Student: The target is the pyridoxamine 5'-phosphate oxidase putative domain-containing protein from a Gammaproteobacteria bacterium.

Target sequence: MSSHDPVNDLLQRIELFLNKHHTISIATMAKQELWSASVFYVSDKELNIYFISFDQSKHIQGISQNRRVSATINQDVSDWMQIKGLQLQGSVNKLPEHKREAVLNVYRQKFSSIHRLLELPETEDEKKIAEQFRSISVFRFKLDWIRLLDNSLGFGSKEEIELKNQTWLIKE

Starting binder: SVREELDQILDEFEEELQAAADSSPSELARLFLRYTSRLDGFDPKYKEEVDEVKADLFQAFLTVLERRESS

Here is the predicted structure of the unmutated complex.
């Protein structure tokens, strides 16, 4: 039996987890102030994470001063044997205008209620909200360290991987 | 203080939003706009603080809209 690539297997399991979940909790640290915020996200096959926010939000103000963030994406369970989640580190940057639409298309497909409100408003109130959204920014969280915790593989089972020179390597 | 007033407005919005979570999207939109109108009444010198609270109101609003998607 030929062996599989353990790096590629882990990356595929991380990608699967990202595709199944919707909310990322981001922790920022700027000028000795800790902050955290939860936002909806989409991801790509390179494990980049994208989210929308207004530039004025407190987590974006923190990111503008210090682009390094940590984050978690957790399965919401009450059974400790079902605990599964990601711990993430990396840097957040605002996407330039010409890259926004491709990400927003993925966002609209994943979050159809938000798409309906922003692109197909029916009432005058909804139209006012959609107009406020025209200035919303898209941000990319580029990961360089990931830990997968999965208690279904054994209590405390965790696997770490880090990005070095554009190559993911399992960290011991 | 202005910070206390803004915190109170956000708390009030979150409570009303949870109570109205099953309402139509247009009712949720009306609720959101009512609160952003209160925030627009603040002195422009507080624009940064007001904008921060508006962003928080917006994130709470999106969360309720997304929950309706899964029902």
């Amino acid at each position: 039996m030929s062996s599989h690539d353990p790096v590629n297997d882990l990356l595929q399991r991380i990608e699967l987890f990202l595709n199944k979940h919707h909310t990322i909790s981001i922790a920022t640290m700027a000028k000795q102030e800790l902050w955290s915020a939860s936002v909806f996200y989409v991801s790509d096959k390179e494990l980049n994470i994208y989210f929308i926010s207004f530039d004025q939000s407190k987590h974006i103000q923190g990111i503008s001063q210090n682009r390094r963030v940590s984050a978690t994406i957790n399965q919401d369970v009450s059974d400790w044997m079902q605990i599964k989640g990601l711990q993430l580190q990396g840097s957040v940057n605002k996407l330039p205008e010409h890259k926004r639409e491709a990400v927003l298309n993925v966002y609209r497909q994943k979050f159809s209620s938000i798409h309906r409100l922003l692109e197909l408003p029916e009432t005058e109130d909804e139209k006012k909200i959609a107009e406020q959204f025209r200035s919303i920014s898209v941000f990319r969280f580029k990961l360089d360290w990931i830990r997968l915790l999965d208690n279904s593989l054994g209590f405390g089972s965790k696997e770490e991987i880090e990005l070095k020179n554009q190559t993911w390597l399992i960290k011991e | 203080s202005v910070r206390e007033e803004l915190d109170q407005i956000l708390d009030e919005f979150e409570e009303e939003l949870q109570a109205a979570a099953d309402s139509s999207p247009s009712e949720l939109a009306r609720l959101f706009l009512r609160y952003t109108s209160r925030l627009d009444g603040f002195d422009p010198k507080y624009k940064e603080e007001v904008d921060e609270v508006k962003a928080d109101l917006f994130q709470a609003f999106l969360t309720v809209l997304e929950r309706r998607e899964s029902s």

All structures and binding effects here are computed predictions, not experimental findings.

The first candidate puts isoleucine in place of binder Pro25, which has no steady contact, and alanine in place of Glu66, which lies against target Phe40 and Phe111. How does it rank against the start?

Tutor: Above it in predicted binding, so it becomes the current lead. Ile25 reaches target Ser113 and Arg116, and Ala66 keeps both phenylalanine contacts, though binder Arg30 loses its salt bridge to target Asp125. Added packing or removing a charge beside aromatic rings could each explain the gain.

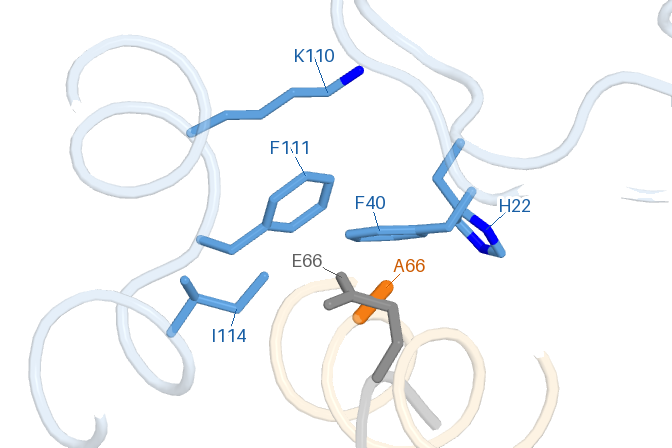
Alanine (orange) in place of Glu66 (gray), with target residues including Phe40 and Phe111 in blue. Each close-up shows one of several predicted models, with close polar atoms joined by dashes; only those that persist from model to model count as bonds in the text.

Student: Next, leucine replaces Arg30 and phenylalanine replaces Arg68, which only graze target Asp125 and Ser113, respectively. Is predicted binding up, down or flat?

Tutor: Down. The new residues also hardly reach the target, while binder Gln59 loses hydrogen bonds to the backbone of target Phe40 and Ile52. That loss may matter, but neither mutation can be singled out.

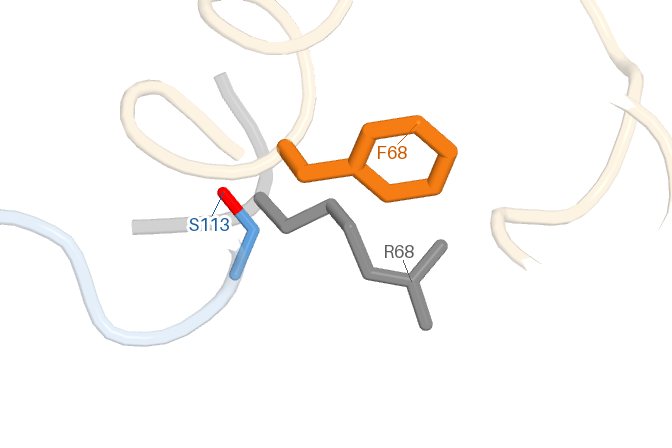
Phenylalanine in place of Arg68, near target Ser113.

Student: Take tyrosine in place of Leu33, which rests on target Asp125, Lys128 and Ile129, and proline in place of Glu69, which touches target Phe111 and hydrogen-bonds to Ser112 and Ser113. Would you agree that this binds better?

Tutor: No, it is predicted to be about equal. Tyr33 keeps the same partners, while Pro69 only brushes Ser112. Those hydrogen bonds may be dispensable, unless the tyrosine compensates.

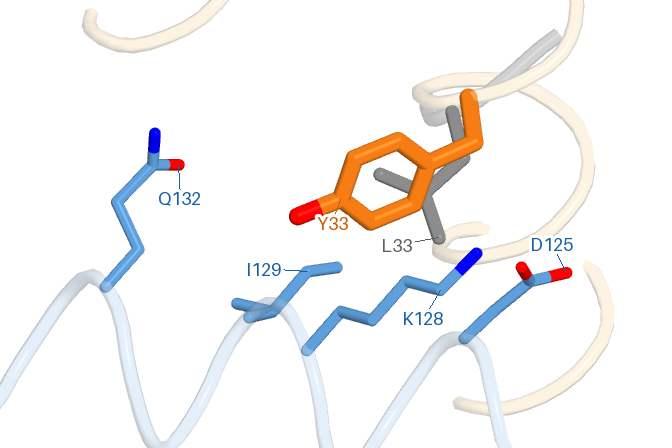
Tyrosine in place of Leu33, beside target Asp125, Lys128 and Ile129.

Student: Now leucine replaces Glu52, which contacts target Trp35 and Lys58, and serine replaces Phe61, which sits on target Leu117 and Ile129. Where does that rank?

Tutor: Far below the current lead, and the prediction cannot place the binder reliably. Stripping a large ring from a hydrophobic patch is a plausible cause, although Leu52 may contribute.

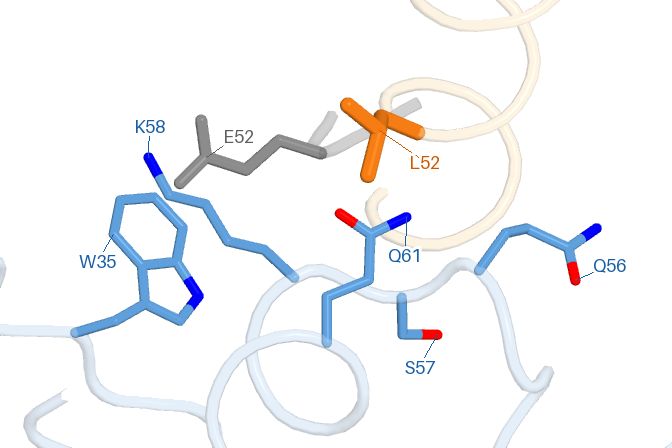
Leucine in place of Glu52, with target Trp35, Lys58 and Gln61.

Student: With alanine in place of Arg67, which has no stable target contact, which way does binding go?

Tutor: It stays flat in the prediction. Alanine makes no steady contact either, so this side chain seems to contribute little.

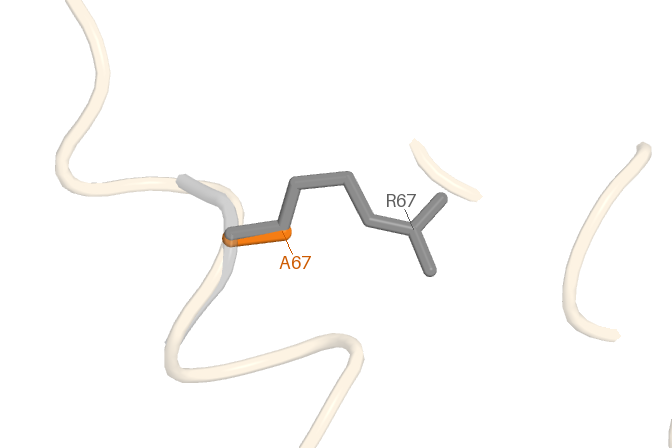
Alanine in place of Arg67, with no target residue close enough to draw.

Student: Glutamine replaces Glu52, next to target Trp35 and Lys58, and methionine replaces Phe58, which touches target Ile52, Phe54, Phe133 and Ile136. Is this a better binder?

Tutor: It is expected to be about the same. Gln52 hydrogen-bonds to the backbone of target Lys58, and Met58 meets target Ser53, Phe54 and Ile136. A flexible hydrophobic chain can apparently stand in for the ring.

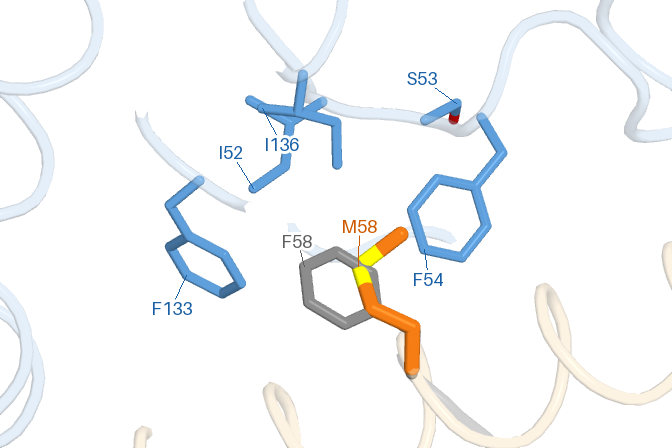
Methionine in place of Phe58, among target Ile52, Ser53, Phe54, Phe133 and Ile136.

Student: How does aspartate rank in place of Ala66, which nestles against target Phe40 and Phe111?

Tutor: Below the current lead in modelled binding. Asp66 hydrogen-bonds to target His22 and still touches Phe40, but loses Phe111. One hydrogen bond probably cannot repay the cost of putting a charge against this aromatic surface.

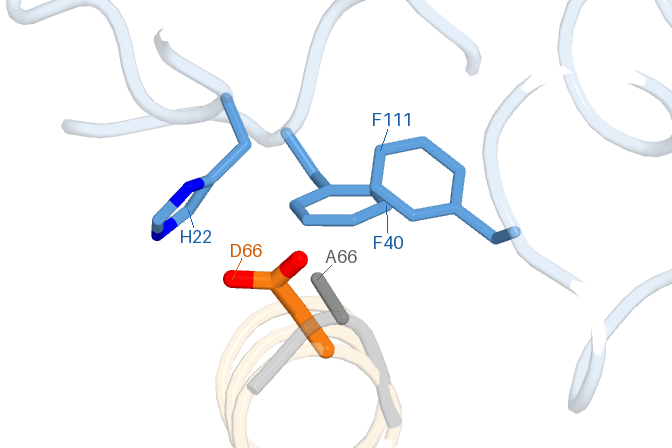
Aspartate in place of Ala66, near target His22, Phe40 and Phe111.

Student: Glutamine goes in place of Thr36, which makes no lasting target contact. Up, down or flat?

Tutor: Predicted binding is up, and this becomes the current lead. Gln36 hydrogen-bonds to target Gln132. Its longer side chain likely spans a gap that threonine cannot.

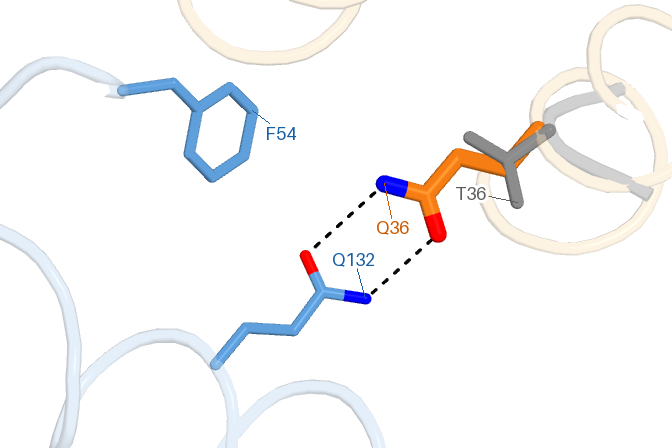
Glutamine in place of Thr36, near target Phe54 and Gln132.

Student: In this lead, Glu69 only skims target Ser112. Suppose I claim that aspartate in its place binds better?

Tutor: I disagree, as the two are predicted to be about equal. Asp69 touches target Phe111 and hydrogen-bonds to the side chains and backbone of Ser112 and Ser113. Meanwhile binder Glu52 loses target Lys58, which may offset the gain.

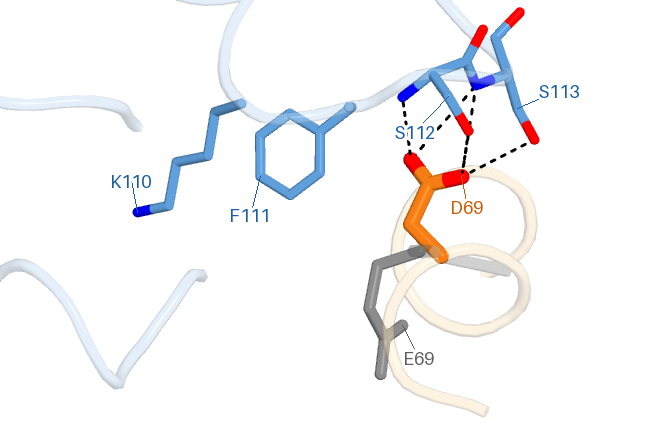
Aspartate in place of Glu69, beside target Phe111, Ser112 and Ser113.

Student: What about that same mutation together with asparagine in place of Thr63, which scarcely touches target Thr23 and Phe40? How does the pair rank?

Tutor: Above the current lead in predicted binding, and both mutations carry forward. Asn63 hydrogen-bonds to the backbone of target Ser38 and lies against Phe40, while Asp69 again engages both serines. Since aspartate alone makes no clear difference, the asparagine probably matters, alone or in combination.

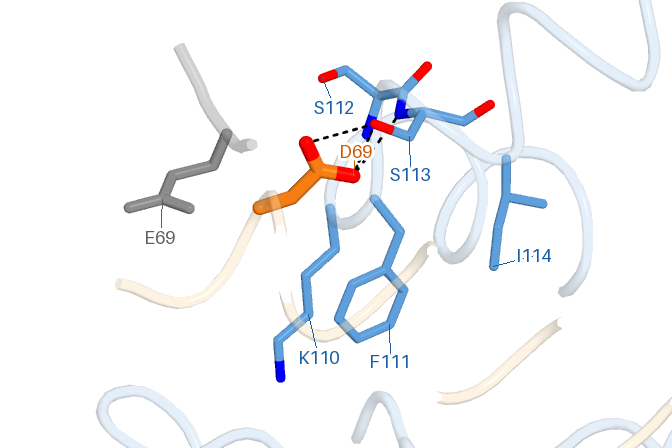
Aspartate in place of Glu69, with target Phe111, Ser112, Ser113 and Ile114.

Student: Now leucine replaces Ala66, against target Phe40 and Phe111. Does binding rise, fall or hold?

Tutor: It is predicted to hold. Leu66 keeps both rings and adds target Ile114, but binder Leu65 loses that same contact. The site seems to accept either nonpolar residue without rewarding bulk.

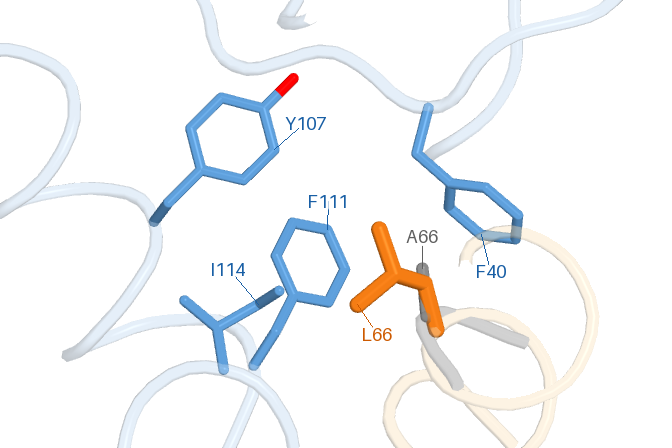
Leucine in place of Ala66, among target Phe40, Phe111 and Ile114.

Student: Aspartate replaces Glu52, which touches target Lys58 and hydrogen-bonds to Gln61. Tyrosine replaces Phe58, now against target Phe54, Ile129, Gln132 and Phe133. Is that an improvement?

Tutor: No, computed binding is about equal. Asp52 keeps only the Gln61 bond. Tyr58 retains both phenylalanines and hydrogen-bonds to Gln132 but loses Ile129, so polar gains may balance lost packing.

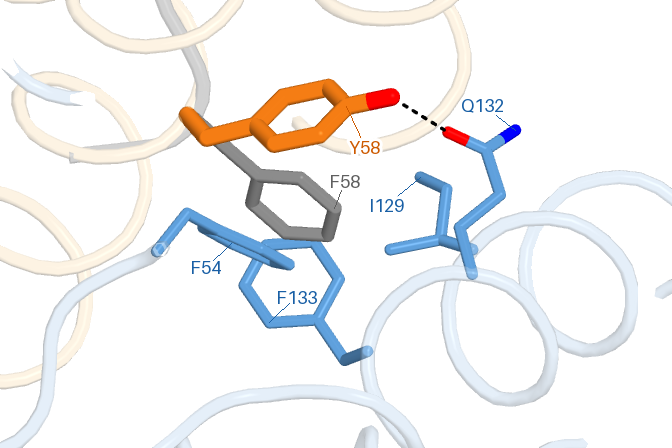
Tyrosine in place of Phe58, with target Phe54, Ile129, Gln132 and Phe133.

Student: Where does valine in place of Ser70, which touches target His22, rank?

Tutor: Higher in predicted binding, making it the current lead. Val70 keeps His22 and adds target Phe111. Its branched nonpolar side chain probably covers that ring better than a small hydroxyl can.

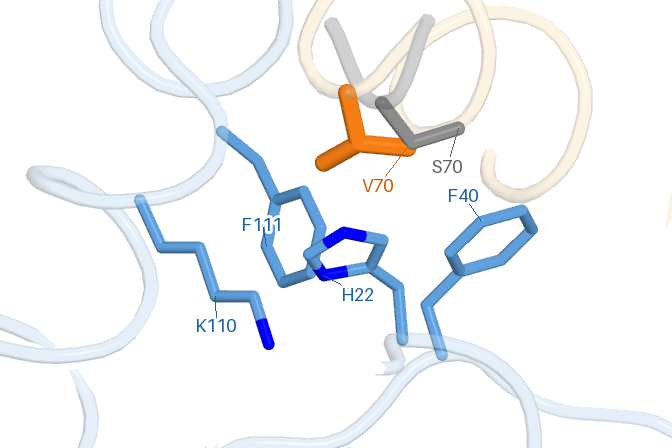
Valine in place of Ser70, near target His22 and Phe111.

Student: Lysine goes in place of Arg30, which is at the fringe of target Asp125. Up, down or flat?

Tutor: Flat, by prediction. Lysine keeps the positive charge and is just as marginal a partner for Asp125, so little changes.

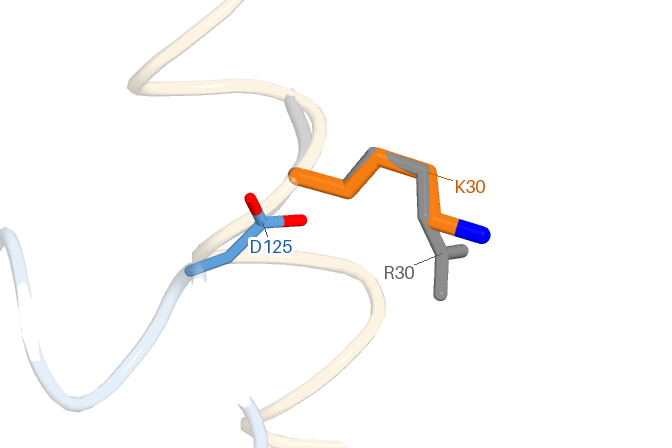
Lysine in place of Arg30, near target Asp125.

Student: Asp56 hydrogen-bonds to the backbone of target Lys58. Glutamate in its place binds better: agree or disagree?

Tutor: Disagree, it is predicted to bind worse. Glu56 has no steady contact, and neighboring contacts rearrange. With the charge unchanged, the extra carbon likely puts the carboxylate out of position for that bond.

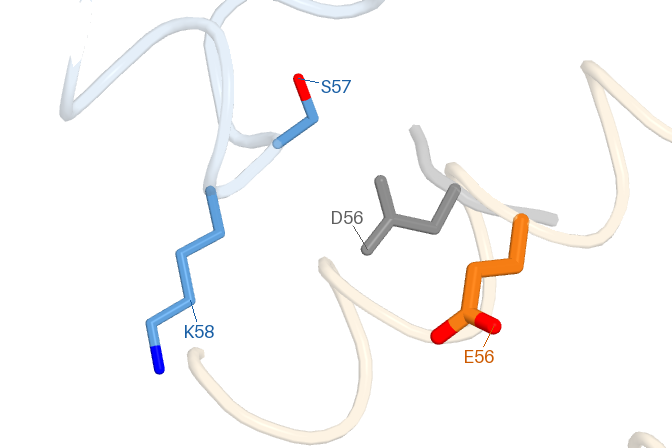
Glutamate in place of Asp56, near target Ser57 and Lys58.

Student: How does histidine rank in place of Phe32, which leans on target Ile129?

Tutor: Level with the current lead in modelled binding. His32 keeps the Ile129 contact, suggesting that a more polar ring serves here too.

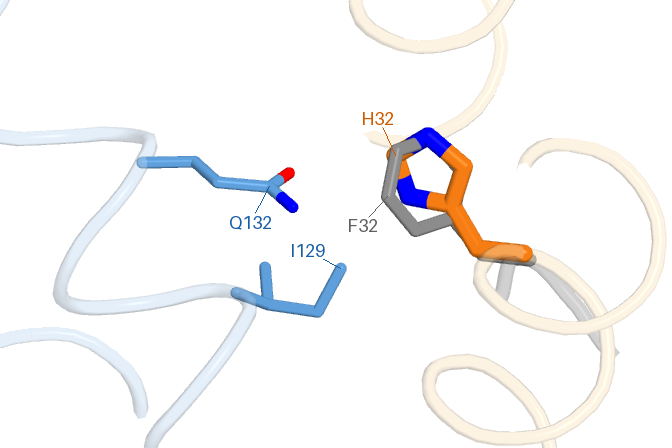
Histidine in place of Phe32, beside target Ile129 and Gln132.

Student: Which design is best overall?

Tutor: The one carrying Ile25, Gln36, Asn63, Ala66, Asp69 and Val70. It is predicted to bind far better than the start, with a confidently modelled interface.

Final binder: SVREELDQILDEFEEELQAAADSSISELARLFLRYQSRLDGFDPKYKEEVDEVKADLFQAFLNVLARRDVS

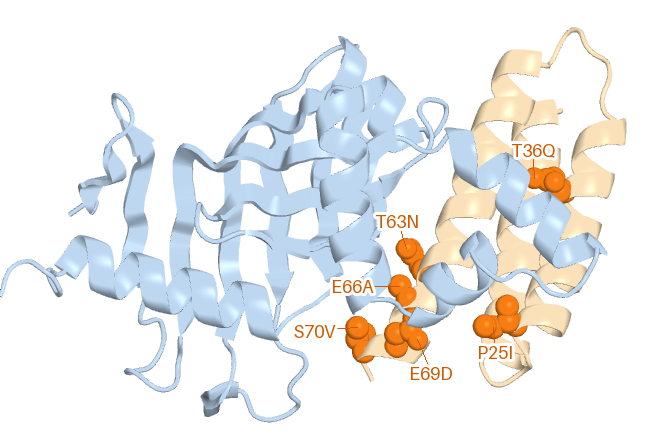
The final complex, with the target pale blue, the binder pale orange and mutated side chains as orange spheres.

Student: So what does this target want from a binder?

Tutor: The predictions favor a hydrophobic face, mostly on the binder's third helix. Phe58, Phe61, Leu62 and Leu65 cover target Phe54, Ile114, Leu117, Ile129 and Phe133, supported by Ile25, Phe32 and Leu33 on the second helix. Position 58 appears to accept other large, mostly nonpolar residues. Near target Phe40 and Phe111, nonpolar side chains are favored: alanine or leucine at 66 and valine at 70.

Around that face, they favor polar side chains of the right reach: Gln36 for target Gln132, Asp56 for the Lys58 backbone and Asn63 for the Ser38 backbone. Asp69 bonds to target Ser112 and Ser113, but shows no predicted benefit alone.

They argue against aspartate at 66 and glutamate at 56. On the evidence of paired mutations only, they also caution against shrinking Phe61 or making the peripheral positions 30 and 68 hydrophobic.